# Nanobody design against an HxlR family transcriptional regulator

The target was an HxlR family transcriptional regulator from Bacteroidota.

Target sequence: MNYVIKPSFRSGCSVSTSLDLLGDKWSLLIIRDIFLHRNTFSQFLKESPEGIATNILTDRLKKLRAFGVIDFIQKSADKKIKSFYLTQKGIDLYPVLYGFHNWSIKHVDYEKHEVVENTLKANEGKSDTEIIQSAQEEYMNYRKDEFGF

Starting nanobody, numbered sequentially like the target rather than by an antibody scheme: QVQLVESGGGLVQAGDSLRLSCAASGRRVNPAAMAWFRQAPGKEREFVAAILWSSGTTYYADSVRGRFTISKDNAKNTVNLRMNSLKSEDTAIYYCAAILLWLFTDVRSSFGYQYWGQGTQVTVSS

Predicted starting complex, target first:
């Protein structure tokens, strides 16, 4: 029986497949930054608090684009600057970010008091579904305004 | 596209009061939070005050607590900063900022804010 070599990924496990695409320290943080309206290489490099190196950022942007998670346009005012955006595939990763947040605030012992309190107050009275849907909708509105789609 | 426009900056004497205002405008503005940050010459931008839009909960930097008051006008998507008992160390460019998409960050961190105004100068002379 030969189950080992069937897909182009390491295995047929969906979690493993997702990690083959997103399972490094940077990919989900780039997605987070784009949700926060960071769109350019310079913004990812300078504004992200975790401090990604230029060669890693270049590689991760190429990988995320190759898998259709992000894409870019070059605005007419500056043809050399790529403005990155999330595709629908990328927008669908917001619940994954939300899952990491919920798990880490519950199980990881680190200094998070302000993040937890601020988030609870910001989302007071909202279900998980409402939080996720409103965030995805807000990004889609922003993308429509800034990119036209 | 959201635009934030600050107003109310100027030159005042130590001990005076000043009121800053920031109007958020554009297509379908619905902030989750609005805040004031400031930057003095040669210093990094620092948090001043924030207000969460739905709950009205406010946050203040320790250096301004008890002297500054942040408030909002939901109908106009406007945030105000009333600054009492001004000191020379309050001299800075004051920036309005807004969060429209909340993403699990500390409200005092500039990283969580998507939109920023151009800034208004506040100068406190002795």

All structures and binding effects described here were predicted by computation, not measured.

## CDR3 and the helices bearing target Tyr94 and Glu138

The first mutant carried F104V in CDR3, where the phenylalanine lay against target Tyr94, Tyr98, His101 and Thr119. Introducing the valine was predicted to leave binding about intact, and the starting sequence remained the working design. Val104 only grazed target Leu36, and binder Trp102 lost its backbone hydrogen bond to target Tyr94. New contacts from binder Tyr59 to target Asn118 and binder Thr105 to target Val115 may have offset these losses.

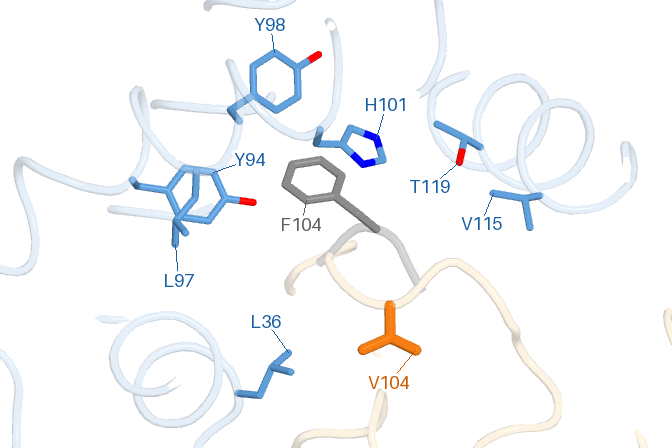
F104V beside target Tyr94, Tyr98, His101 and Thr119, with the old side chain in gray, the new one in orange and target residues in blue. These views use one predicted model apiece and draw its polar contacts as dashes; the text goes by what most predictions agree on, which may be fewer bonds.

The next mutant combined V29F in CDR1 with L101I in CDR3. Val29 had no lasting contact with the target, while Leu101 sat against target Phe35, Ala135, Glu138 and Tyr139. The pair was predicted to bind neither more strongly nor more weakly than the working design and was not adopted. Ile101 kept the leucine's partners, and Phe29 merely brushed target Glu138. The site around binder position 101 apparently accepted either branched hydrocarbon.

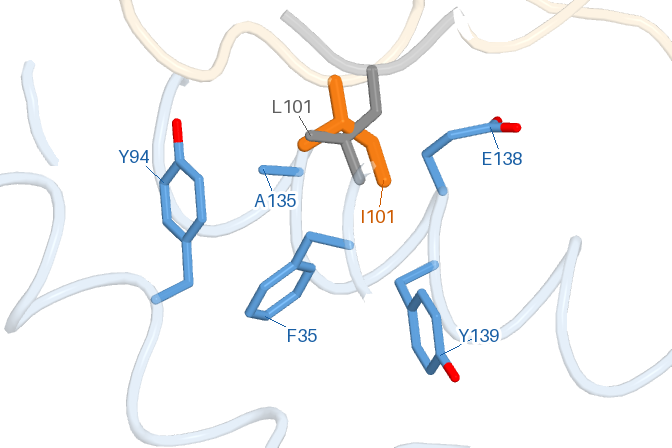
L101I among target Phe35, Ala135, Glu138 and Tyr139.

R27Y was then paired with F104L. Arg27, in CDR1, formed a salt bridge with target Asp145, and Phe104 occupied the target's Tyr94, Tyr98, His101 and Thr119 patch. Calculations indicated that the pair disfavored complex formation, so it was dropped. Tyr27 made no persistent contact, Leu104 reached only target His101, and binder Trp102 again lost its bond to target Tyr94. Since valine had been tolerated at 104, the missing salt bridge was the likelier cause, although neither substitution was tested alone.

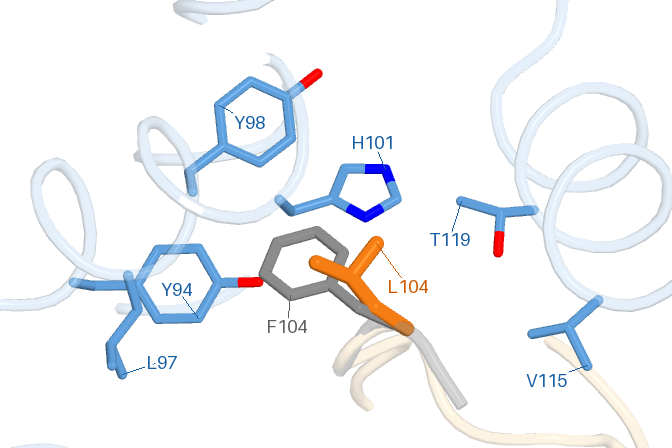
F104L near target Tyr94, Tyr98, His101 and Thr119.

T105I and D106S changed adjacent CDR3 residues. Thr105 lightly touched target Val115 and Asn118, and Asp106 sat close to the like charge of target Glu114. Upon these substitutions, the complex was predicted to form far less readily, and the working design stood. The mutant could not be placed reliably on the target, leaving no new contacts to interpret. The old contacts did not explain so large a loss, and an altered loop shape was only one possibility.

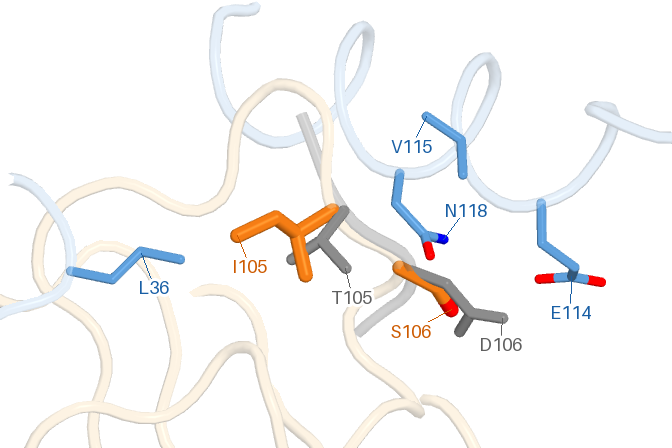
T105I and D106S, laid onto the working design's pose, near target Glu114, Val115 and Asn118.

L100G removed a CDR3 side chain that rested against target Glu138. Introducing glycine was predicted to leave binding essentially unchanged, and the leucine was retained. Gly100 kept only a faint contact with that glutamate, suggesting that the leucine had contributed little against this charged partner.

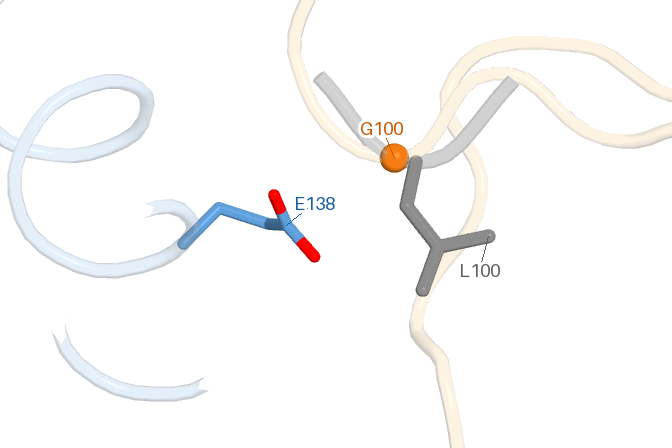
L100G next to target Glu138.

## The surfaces around target Asp33 and Glu114

L101I was next combined with F111Y, also in CDR3. Leu101 contacted target Phe35, Ala135, Glu138 and Tyr139. Phe111 lay among target Arg32, Asp33, Leu36, Glu47 and Pro49, with its backbone hydrogen-bonded to target Arg38. This mutant was the stronger predicted binder and became the working design.

Tyr111 kept most of the ring's packing and the backbone bond, and added hydrogen bonds to target Arg32 and Asp33. Ile101 lost touch with target Phe35. A hydroxyl suits a ring site lined with charged groups, and the earlier mutant containing L101I had been neutral. The tyrosine was therefore the more plausible source of the gain, though it was not isolated.

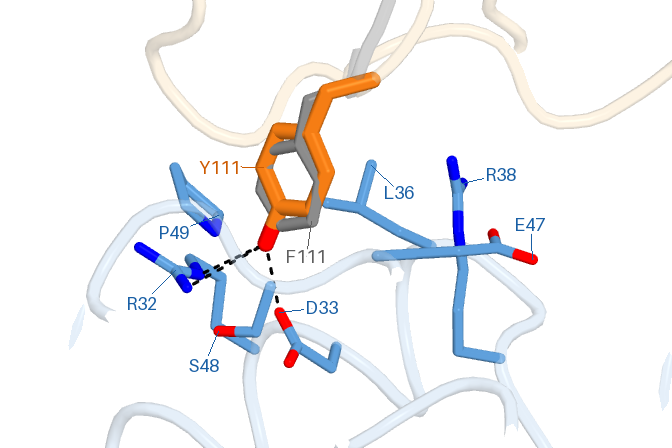
F111Y among target Arg32, Asp33, Leu36, Arg38, Glu47 and Pro49.

L100Y and D106N followed. Leu100 rested against target Glu138, while Asp106 now only skimmed target Glu114, Val115 and Asn118. Calculations indicated that the pair favored complex formation, and both substitutions were carried forward. Tyr100 still lay against target Glu138, and Asn106 both packed against and hydrogen-bonded to target Glu114. Exchanging a carboxylate for an amide removes a negative charge and supplies a hydrogen-bond donor, which probably suited the neighboring glutamate. The benefit could not be apportioned between the two substitutions.

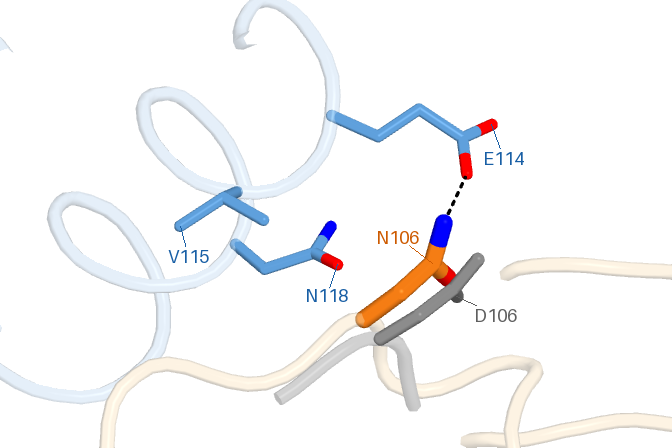
D106N beside target Glu114, Val115 and Asn118.

T105L replaced the threonine that made only glancing contact with target Val115 and Asn118. Upon this substitution, the modelled complex formed more readily, and the mutant became the working design. Leu105 reached target Leu36, and binder Arg108 settled against target Glu114. Binder Tyr111 gained contact with target Ser48 and lost target Arg32, while keeping its bond to target Asp33.

The new hydrophobic contact may have helped. Isoleucine at 105 had fared very differently, but it branches closer to the backbone and had come with D106S, so hydrophobicity alone could not be taken as the rule.

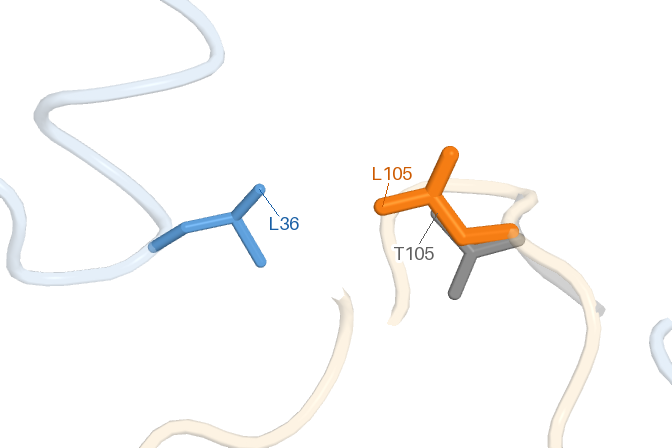
T105L next to target Leu36.

Y111W enlarged the ring that hydrogen-bonded to target Asp33 and lay against target Leu36, Arg38, Glu47, Ser48 and Pro49. Introducing tryptophan was predicted to lower binding, so the tyrosine stayed. Trp111 contacted target Arg32, Leu36 and Pro49 and kept the backbone bond to target Arg38, but lost target Asp33, Glu47 and Ser48. Binder Gln114 also lost a backbone bond to target His37. The site seemed to prefer a single ring with a well-placed hydroxyl over more aromatic surface.

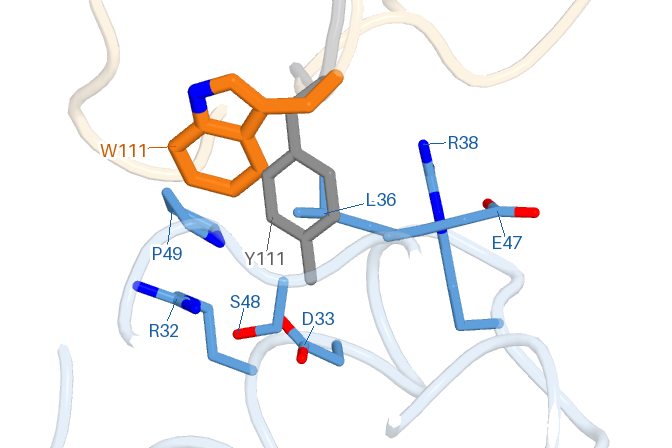
Y111W among target Arg32, Asp33, Leu36, Arg38, Glu47, Ser48 and Pro49.

## The periphery and the target's His37–Arg38 loop

R28T in CDR1 and S109E in CDR3 replaced residues that had no stable contact with the target. The mutant was computed to be neither a stronger nor a weaker binder and was not kept. Neither new side chain engaged the target, which probably explained why the changes in charge mattered little. Small shifts elsewhere included the loss of binder Leu105's contact with target Leu36, a reason not to overrate that interaction.

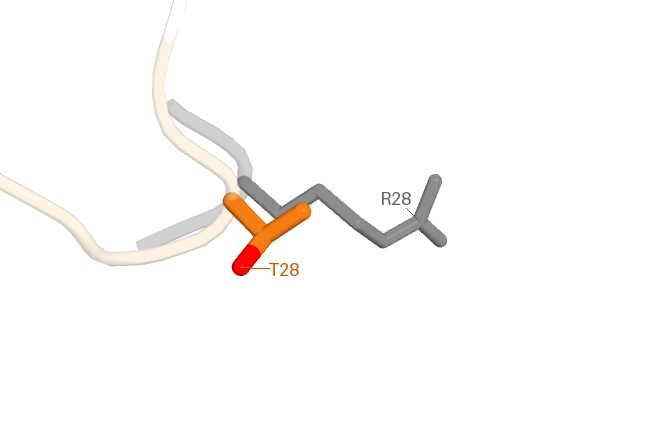
R28T, with no target residue close enough to be drawn.

Y111V and G112I were made together. Tyr111 was hydrogen-bonded to target Asp33 and nestled between target Leu36, Arg38, Glu47, Ser48 and Pro49, while Gly112 just brushed target Leu36. Calculations indicated that the pair strongly disfavored complex formation, and it was discarded. Val111 retained only target Glu47, Pro49 and the backbone bond to Arg38, and Ile112 made marginal contact with target Leu36 and Arg38. Losing the ring and its hydroxyl was a likely cost, but replacing a flexible glycine could also have strained the loop.

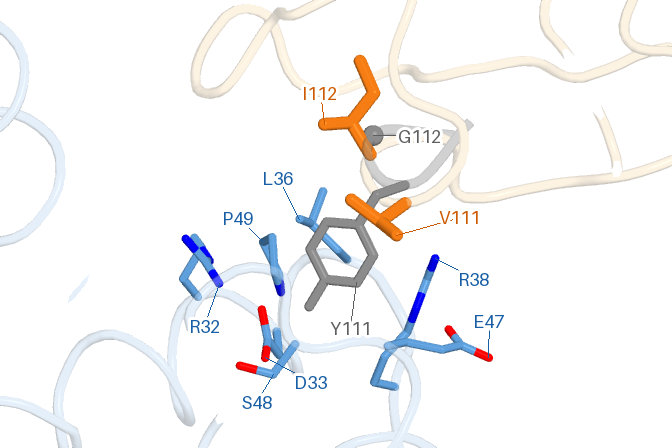
Y111V and G112I near target Asp33, Leu36, Arg38, Glu47 and Pro49.

Y115Q changed the end of CDR3, where the tyrosine lay against target His37 and hydrogen-bonded to target Glu138. Upon this substitution, the complex was predicted to form far less readily, and the working design was unchanged. Gln115 held neither partner. Binder Arg27 also lost packing against target Glu138 and Asn141, as did binder Gln1 against target Asp145. Glutamine can donate a hydrogen bond, so the result suggested that the rigid ring was needed to span this site and support its neighbors.

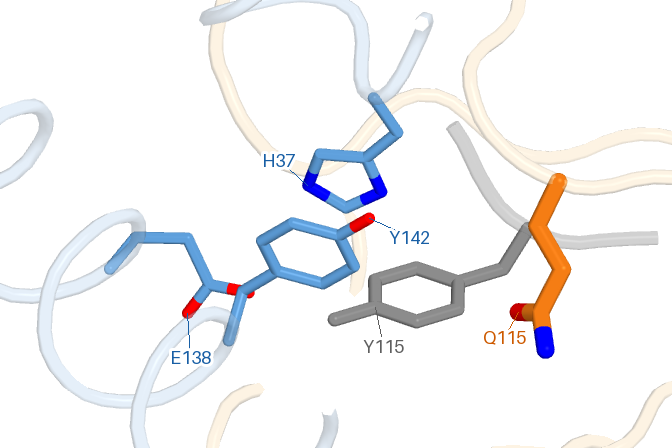
Y115Q near target His37, Glu138 and Tyr142.

S109E was then made alone, at a serine with no consistent target partner. Introducing glutamate was predicted to leave binding about where it was, and the serine was kept. Glu109 found no partner either, consistent with a position outside the interface.

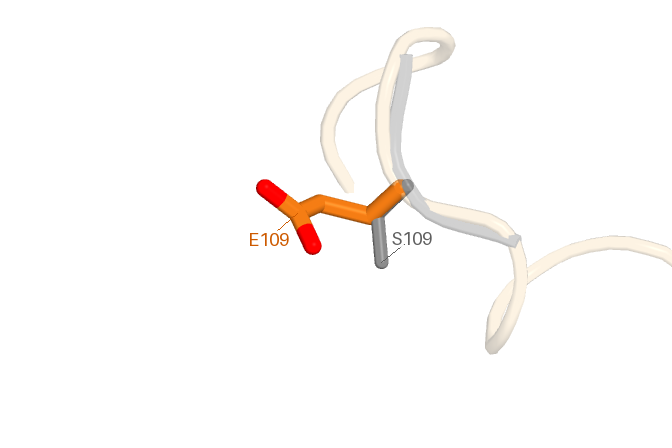
S109E, with no target residue near enough to be shown.

## The patches around target Tyr98 and Ala135

F104Y was combined with G112K. Phe104 lay against target Tyr94, Tyr98 and His101, and Gly112 was in slight contact with target Leu36. The mutant was a much weaker predicted binder than the working design and was set aside. No dependable binding arrangement emerged, so contacts could not explain the loss. The added hydroxyl may have fitted the aromatic patch poorly, or the loop may have needed its glycine. Both mutants that replaced Gly112 fared very badly, but each carried another substitution.

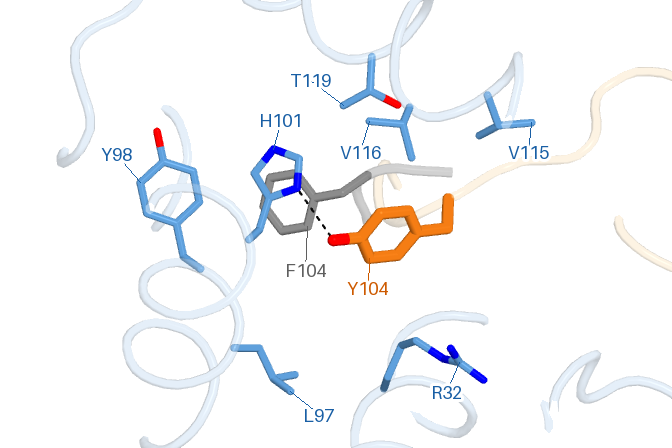
F104Y near target Leu97, Tyr98, His101 and Thr119.

I101Q and F104H put polar side chains at two hydrophobic positions. Ile101 sat against target Ala135, Glu138 and Tyr139, and Phe104 against target Tyr94, Tyr98 and His101. Calculations indicated that the pair strongly disfavored complex formation, and it was not adopted. Gln101 left the isoleucine's site and hydrogen-bonded to target Tyr94 and the backbone of target Phe35, while His104 contacted only target Leu36. The loop appeared to have rearranged, and the new hydrogen bonds presumably failed to repay the lost hydrophobic packing. Neither substitution could be blamed individually.

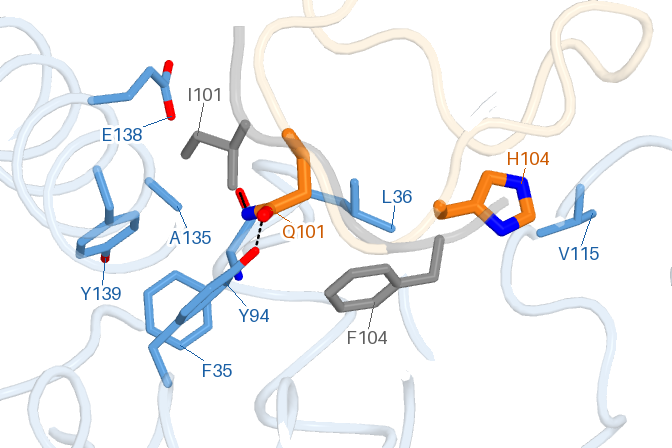
I101Q and F104H near target Phe35, Leu36, Tyr94, Ala135, Glu138 and Tyr139.

## The interface as a whole

The best design carried L100Y, L101I, T105L, D106N and F111Y. It was predicted to bind far better than the starting nanobody, with a confidently modelled interface.

Final sequence: QVQLVESGGGLVQAGDSLRLSCAASGRRVNPAAMAWFRQAPGKEREFVAAILWSSGTTYYADSVRGRFTISKDNAKNTVNLRMNSLKSEDTAIYYCAAIYIWLFLNVRSSYGYQYWGQGTQVTVSS

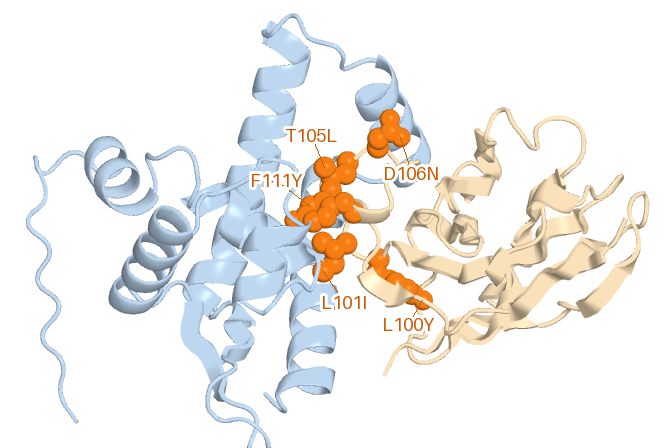
The whole final complex, with the target in pale blue, the binder in pale orange and side chains that differ from the start as orange spheres.

The predictions favored an interface carried mainly by CDR3, with a hydrophobic stretch from binder positions 101 to 105. Leucine or isoleucine suited 101, against target Ala135 and Tyr139, and leucine improved on threonine at 105. Phenylalanine was retained at 104, although valine was tolerated in the starting design. Binder Trp102 and Leu103 made extensive contacts but were never varied, nor were the CDR2 residues near target Asn118 and Lys121.

Around that core, the predictions favored polar groups matched to the target's acidic residues. The clearest cases were tyrosine at binder 111, reaching target Asp33, and at binder 115, spanning target His37 and Glu138. With less certainty, they supported binder Arg27 opposite target Asp145 and a neutral amide at binder 106 beside target Glu114. Tyrosine at binder 100 came with that amide and had no separately demonstrated benefit, while binder positions 28, 29 and 109 offered little.

The predictions argued against tryptophan at binder 111 and against losing the ring at 115. On the evidence of paired substitutions only, they also discouraged shrinking Tyr111, replacing Gly112, making 101 and 104 polar together, and combining T105I with D106S.